# Side-chain substitutions in a minibinder against a TetR family regulator

The target is a TetR family transcriptional regulator.

Target sequence: MTSPRPLRADAARNRARIMTAAHEQITEHGPEVSMEQIAAAAGVAVGTLYKHFPNKSDLVTAVVATSFETLADDAEECLQRESQGSPAMAELTGFLSRVMDTVAHNRAVKAAAYALGADHAAHPAKQEVETRVTQALGRLIRTAQAQGGLRADFTPDDLYLMLSTLPADQPPTARARWLALLLTGLTAR

Starting binder: SLFDLSEEEMREIMRKNGFSEKAVDDEIAKAREYVEENGGSPEALAEFQQNLLFFQALFFGDFKV

Structure prediction before any mutation:
Amino acid sequence: MTSPRPLRADAARNRARIMTAAHEQITEHGPEVSMEQIAAAAGVAVGTLYKHFPNKSDLVTAVVATSFETLADDAEECLQRESQGSPAMAELTGFLSRVMDTVAHNRAVKAAAYALGADHAAHPAKQEVETRVTQALGRLIRTAQAQGGLRADFTPDDLYLMLSTLPADQPPTARARWLALLLTGLTAR
Amino acid sequence: SLFDLSEEEMREIMRKNGFSEKAVDDEIAKAREYVEENGGSPEALAEFQQNLLFFQALFFGDFKV
Repeated sequence: MTSPRPLRADAARNRARIMTAAHEQITEHGPEVSMEQIAAAAGVAVGTLYKHFPNKSDLVTAVVATSFETLADDAEECLQRESQGSPAMAELTGFLSRVMDTVAHNRAVKAAAYALGADHAAHPAKQEVETRVTQALGRLIRTAQAQGGLRADFTPDDLYLMLSTLPADQPPTARARWLALLLTGLTAR
Repeated sequence: SLFDLSEEEMREIMRKNGFSEKAVDDEIAKAREYVEENGGSPEALAEFQQNLLFFQALFFGDFKV
């Protein structure tokens, strides 16, 4: 007798569907949405969900980790477009706009992670991913300063302050206005 | 600079932000390993701290210092 073995491609597709459904369900219904509701939204049996994620904390942790990888990919795509002729300031501006929208969309997942004690646990985000984001942003900033689009005295401390004070709880139009006003101060003089 | 924190300052900040004691210990171990692998310098520690704080800000938009 041979043991049944799940196909790796099927397992990966189920895992992705579960994480997407979890993000959507938590965003729409809040952190108390059940694992059964998430499984139904993902189109998988609840037993399949528990095979991938033994508990809600594990599921929310995985959703957060995938977001780190997405940020790294986005930042590196900005570098690629800049290397092909896109102005570094335009790429930096677009990236900051997308970060702000991502932060706003992740507020419910953040709240759920906090409620479950998972938000601030050591996430399995690889140091490689963190390095990729930091290096890409550093290169964009330096290039934007060299091209004359970004004020020369802008520092990593300034970037951290901007990112830590994003008006993520405001409507999209208010967030866009906030960024537009702030970017006027970042433009080189 | 925001990125010149002692180990105890890192622990305190992480605790303020809801990291469990295990998570705090794990991050400090990662910081020590990163610094060792990158020449044992204050610059390597600052780089690790920058990555930690930037990821928290980029993803969550809220981190208490």

All structures and binding effects here come from computed models of the complex, not from measurements.

## Round 1: Leu2Val/Phe63Arg

Built from the starting design, our first reference, Leu2Val/Phe63Arg is predicted to be the weaker binder. Both substitutions sit in binder loops. Neither design can be placed reliably on the target, so contacts cannot explain the drop. The reference stays.

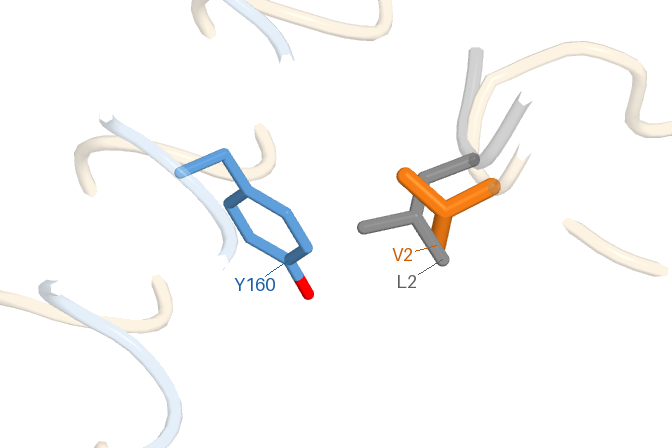
Leu2Val near target Tyr160, with the old binder overlaid on the new pose, the old side chain gray, the new one orange and the target residue blue. Each close-up shows one of several predicted models, with close polar atoms joined by dashes; a bond that most other predictions lack is treated as absent in the text.

## Round 2: Leu52Phe/Gln56Glu

According to the model, Leu52Phe/Gln56Glu in helix 3 probably boosts affinity, and it becomes the reference. There are no trustworthy earlier contacts to compare, but Glu56 now forms a salt bridge with target Lys126, and rests against and hydrogen bonds to target His120. Phe52 only grazes target Lys126 and Glu130.

The glutamate's pairing plausibly outweighs repulsion from nearby Glu130, though neither substitution is tested alone.

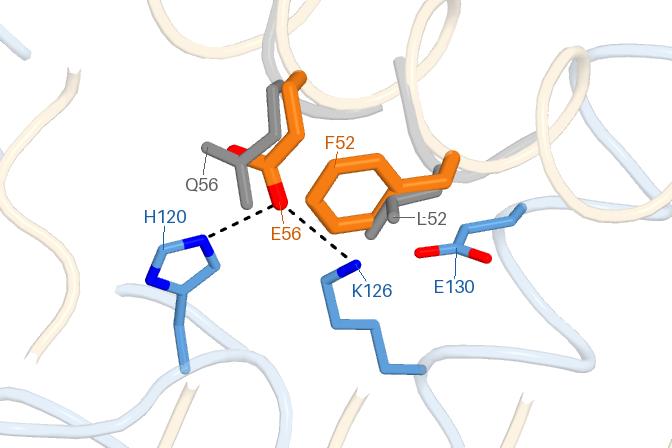
Gln56Glu and Leu52Phe with target His120, Lys126 and Glu130.

## Round 3: Phe54Leu

The change is Phe54Leu, and the computed verdict is stabilizing for binding, so it carries forward. In helix 3, phenylalanine lies against target Thr134, Pro156, Leu159 and Tyr160. Leucine keeps all but Pro156, which binder Gln50 picks up, while binder Lys30 loses a hydrogen bond to the backbone of target Ala121. A smaller aliphatic group may fit this largely nonpolar patch more easily than a rigid ring.

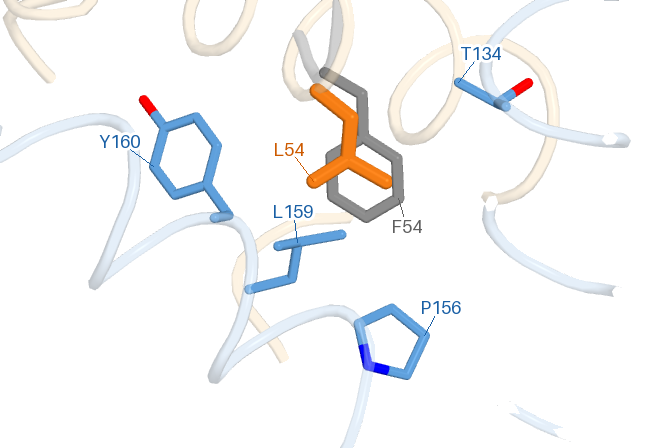
Phe54Leu among target Thr134, Pro156, Leu159 and Tyr160.

## Round 4: Ser1Asp/Gly18Tyr

For Ser1Asp/Gly18Tyr, the prediction is a severely impaired binder, and the reference stands. Where Ser1 lightly touches target Asp157, Asp1 brings two negative charges together. Loop residue Tyr18 makes fuller contact with target Tyr114 than glycine does. Binder Phe59 gains target Val64, but binder Phe3 loses target Pro156. Repulsion at the N-terminus is a reasonable suspect, as is the loss of a flexible glycine.

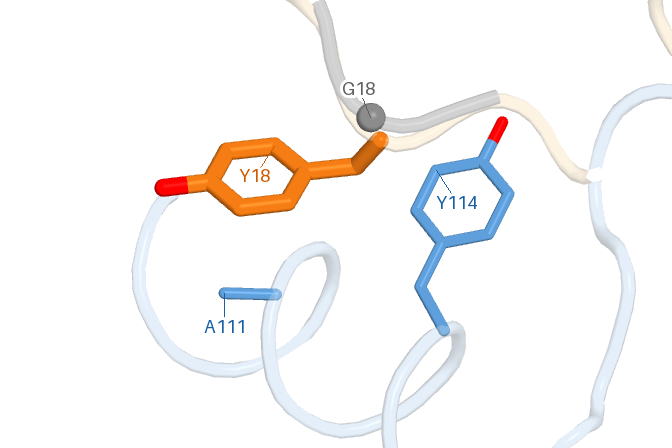
Gly18Tyr beside target Ala111 and Tyr114.

## Round 5: Glu56Lys/Phe63Tyr

Made from the reference, Glu56Lys/Phe63Tyr is modelled as a far weaker binder and is dropped. It has no dependable pose. In the reference, loop residue Phe63 only skims target Tyr160 and Ser164, whereas Glu56 pairs with target Lys126. Reversing that charge would turn attraction into repulsion, a likely cause that this pair does not isolate.

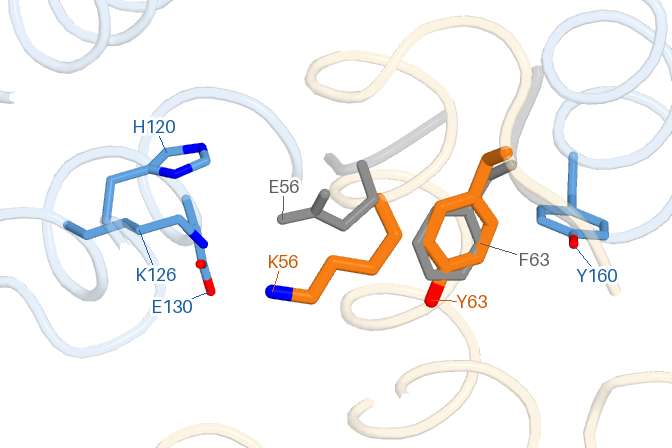
Glu56Lys and Phe63Tyr with target His120, Lys126, Glu130 and Tyr160.

## Round 6: Ala23Ser

The model suggests that Ala23Ser leaves affinity about the same, so the reference is unchanged. Alanine in helix 2 just brushes target Asp119 and Ala121. Serine hydrogen bonds to Asp119, and the backbone of binder Gly18 gains a bond to target Tyr114. Such bonds may do little more than replace those made with water.

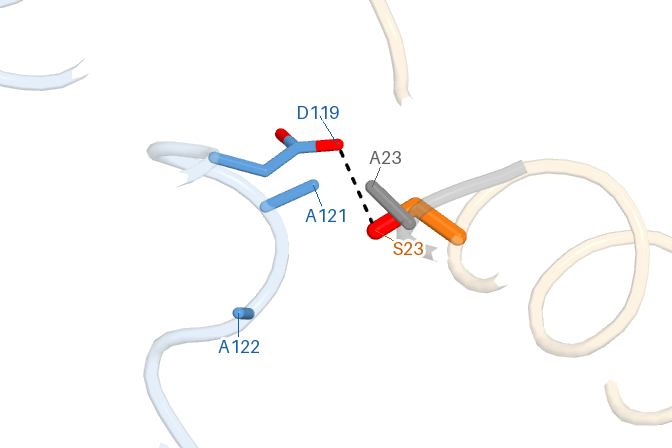
Ala23Ser near target Asp119, Ala121 and Ala122.

## Round 7: Leu54Ile

With Leu54Ile, the computed effect on binding is neutral, and the reference keeps leucine. Both isomers contact target Thr134 and Leu159, with isoleucine exchanging target Tyr160 for Pro156. This looks like an even trade of nonpolar surface.

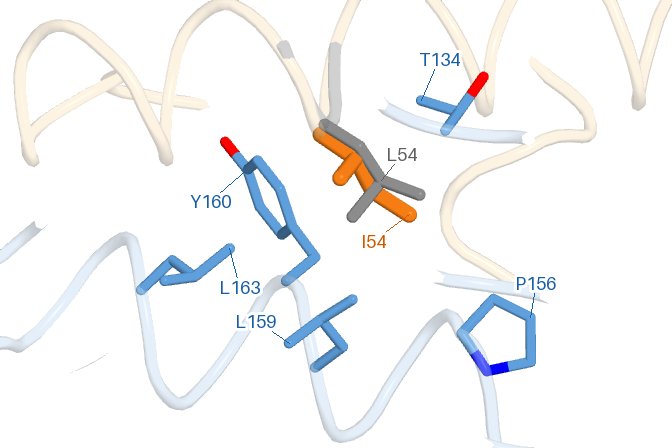
Leu54Ile with target Thr134, Pro156, Leu159, Tyr160 and Leu163.

## Round 8: Gly18Leu/Phe59Gln

The Gly18Leu/Phe59Gln variant is predicted to be an equivalent binder and is not adopted. Leu18 leans on target Lys110 and Tyr114, where glycine hardly reaches Tyr114. In helix 3, Gln59 retains phenylalanine's contacts with target Phe68 and Leu71 and its backbone bond to target Asn106, and hydrogen bonds to target Ser67 in place of packing there.

Elsewhere, binder Glu56 is no longer close to target Glu130, and binder Val65 loses target Tyr160. Both substitutions may be harmless, or their effects may cancel.

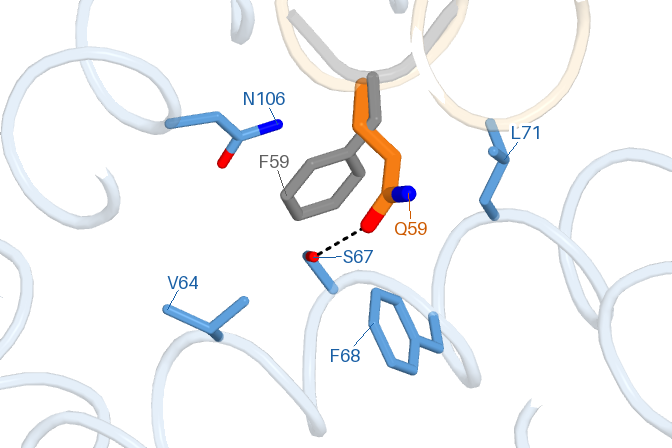
Phe59Gln with target Val64, Ser67, Phe68, Leu71 and Asn106.

## Round 9: Leu2Tyr

Introducing Leu2Tyr into the reference gives a stronger predicted binder, which takes over as the reference. Leucine in the N-terminal loop contacts target Asp157 and Tyr160. Tyrosine keeps both, extends to target Leu161 and adds a hydrogen bond from its backbone to Asp157. The broad ring probably seats the loop better along this target helix.

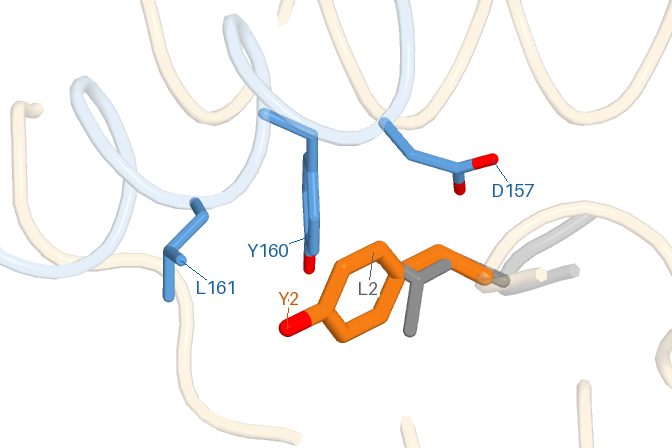
Leu2Tyr against target Asp157, Tyr160 and Leu161.

## Round 10: Ser1Asp/Phe60His

In the model, Ser1Asp/Phe60His probably lowers affinity sharply, so it is set aside. Its placement on the target is uncertain. In the reference, Ser1 hydrogen bonds to target Asp157, while Phe60 in helix 3 nestles among target Asn106, Arg107, Lys110 and His120. Aspartate could repel Asp157, and histidine offers less hydrophobic surface; either or both could be responsible.

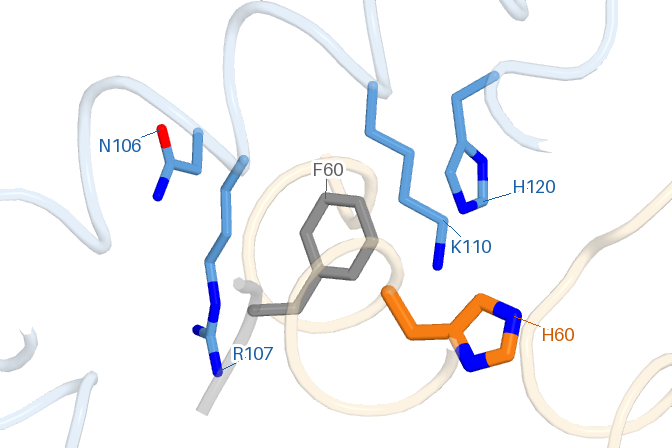
Phe60His, overlaid on the earlier design's pose, with target Asn106, Arg107, Lys110 and His120.

## Round 11: Phe55Asp/Phe59Leu

The change is Phe55Asp/Phe59Leu, computed to be strongly destabilizing for binding, and it is not kept. No reliable pose emerges. In the reference, Phe55 in helix 3 contacts target Phe68, Leu71, Lys126, Val129, Glu130 and Val133, and Phe59 shares Phe68 and Leu71.

Burying a carboxylate among hydrophobic residues and beside Glu130 should be costly. Since position 59 accepts glutamine in round 8, Asp55 is the likelier cause, but that remains an inference.

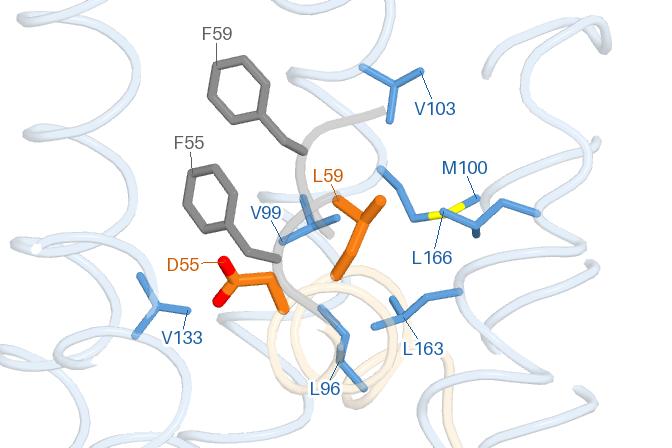
Phe55Asp/Phe59Leu, overlaid on the earlier design's pose, with target residues including Val99, Val103, Val133 and Leu163.

## Round 12: Ala23Leu/Tyr34Glu

For Ala23Leu/Tyr34Glu, both in helix 2, the modelled result is a greatly impaired binder, and the reference holds. Leu23 adds target Ala121 to alanine's contact with Asp119, while position 34 stays at the fringe of target Gln127.

Binder Ser20 loses its backbone bond to Asp119. Binder Tyr2 gives up target Tyr160 and hydrogen bonds to target Asp158, and binder Phe3 leaves target Pro156. Leucine's bulk may nudge the binder out of position, although Glu34 could also contribute.

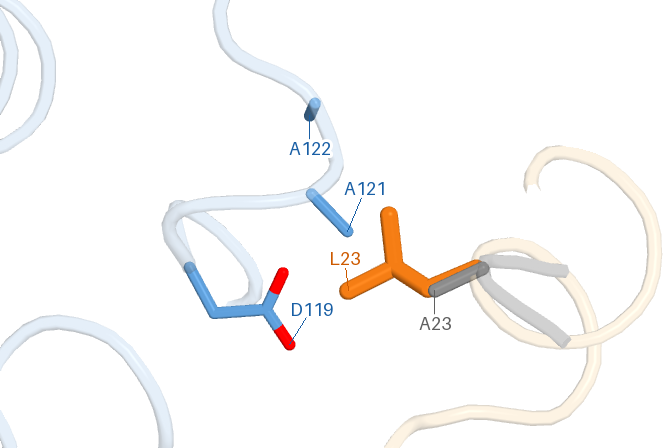
Ala23Leu near target Asp119, Ala121 and Ala122.

## Round 13: Ser1His

Derived from the reference, Ser1His is expected to bind more weakly and is discarded. Serine hydrogen bonds to target Asp157, whereas histidine does so only through its backbone. Binder Tyr2 again trades target Tyr160 for Asp158, and binder Phe3 loses target Pro156 and Asp157. New contacts from binder Lys30 to target Gln127 and from binder Gln50 to Asp157 apparently cannot repay the lost packing.

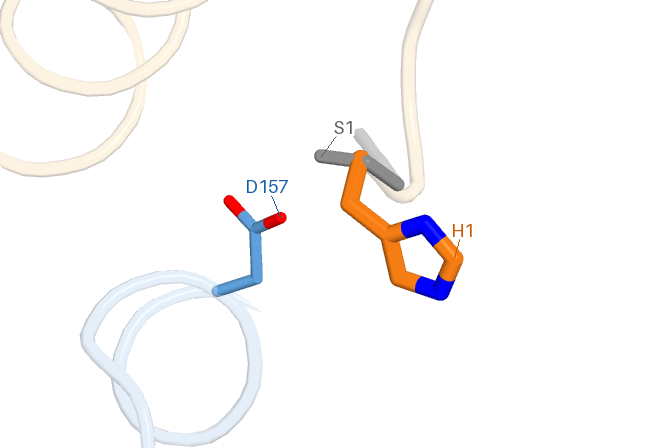
Ser1His beside target Asp157.

## Round 14: Phe19His

Going by the model, Phe19His probably cuts affinity by a large margin, so phenylalanine stays. This loop residue covers target His120 and Ala121, but histidine holds only Ala121, and the pose shifts. The losses at binder Tyr2, Phe3 and Ser20 from round 12 recur, although binder Glu27 gains a salt bridge to target Lys126. The larger, nonpolar ring seems to help orient the whole binder.

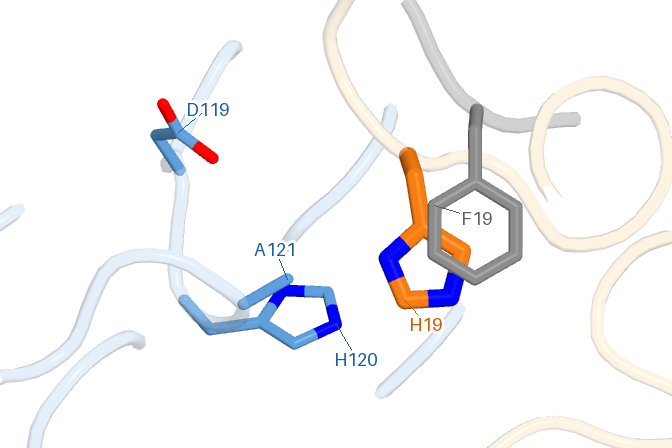
Phe19His with target Asp119, His120 and Ala121.

## Round 15: Ala23Ser/Leu54Ile

For Ala23Ser/Leu54Ile, the computed verdict is stabilizing for binding, making it the new reference. Ser23 turns a packing contact with target Asp119 into a hydrogen bond. Ile54 keeps target Leu159 and gains Pro156 at the expense of Thr134 and Tyr160.

Binder Ser20 now rests on Asp119, and binder Lys30 bonds to target Gln127. Binder Asn51 and Phe59 lose hydrogen bonds, and binder Ala57 leaves target Ser164. Each substitution is neutral alone on the earlier, Leu2 reference, so the gain may depend on their combination or on Tyr2. The contacts do not settle which.

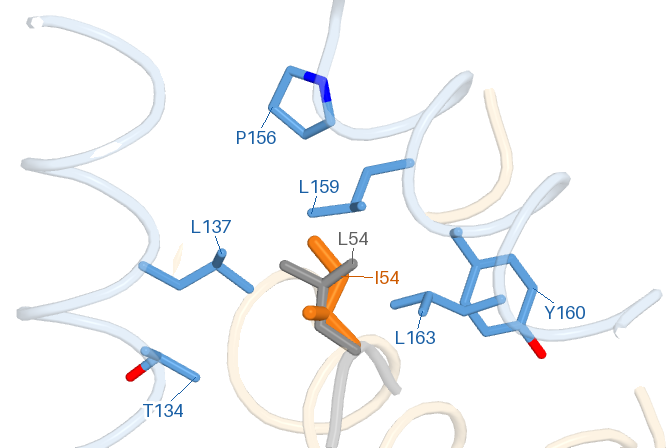
Leu54Ile with target Thr134, Leu137, Pro156, Leu159, Tyr160 and Leu163.

## Round 16: Phe3Tyr

The Phe3Tyr variant is predicted to be a heavily impaired binder and is not retained. In the N-terminal loop, tyrosine keeps target Asp157 and Tyr160 but loses Pro156. Binder Tyr2 moves from Tyr160 to target Asp158, and binder Phe55 loses target Phe68 and Val129, though binder Asn17 gains a backbone bond to target His120. Making room for one hydroxyl appears to disturb packing well beyond the loop.

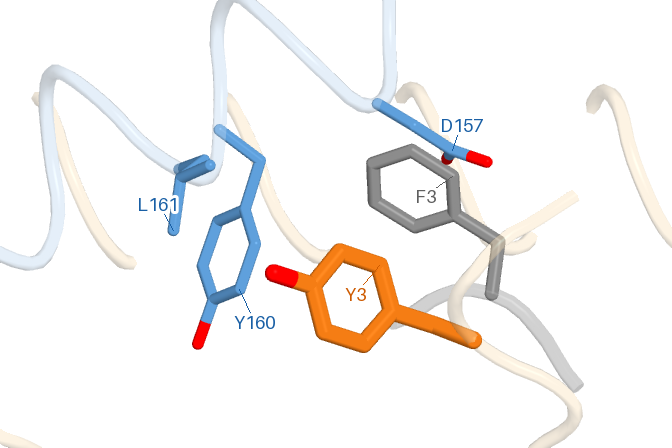
Phe3Tyr with target Asp157, Tyr160 and Leu161, the old binder overlaid on the new pose.

## What this target wants from a binder

The best design comes from round 15 and differs from the start by Leu2Tyr/Ala23Ser/Leu52Phe/Phe54Ile/Gln56Glu. It is predicted to bind far better than the start, with a confidently modelled interface.

Final binder: SYFDLSEEEMREIMRKNGFSEKSVDDEIAKAREYVEENGGSPEALAEFQQNFLIFEALFFGDFKV

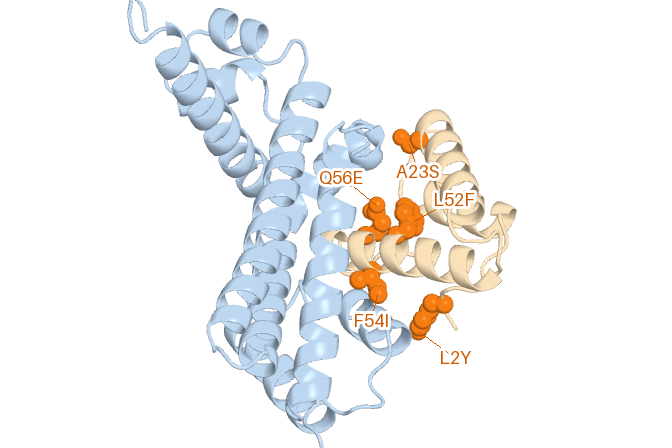
The final complex, with the target pale blue, the binder pale orange and side chains that differ from the start as orange spheres.

The predictions favor a hydrophobic face on binder helix 3. Phe55 and Phe59 meet the patch around target Phe68, Leu58 reaches target Phe95, Val99, Leu137 and Leu163, and Phe60 covers target Lys110 and His120. Binder position 54 does best with leucine or isoleucine, and position 59 may tolerate glutamine.

Around that face, they favor binder Glu56 opposite target Lys126, binder Phe19 against target His120 and Ala121, and a small residue at position 23, with serine able to bond to target Asp119. At the N-terminus, they prefer Ser1, Tyr2 and Phe3 lying along target Pro156 to Leu161.

The models disfavor histidine at binder positions 1 and 19 and tyrosine at 3. On the less direct evidence of paired substitutions, they also argue against aspartate at 1 or 55, lysine at 56, histidine at 60 and bulk at 23.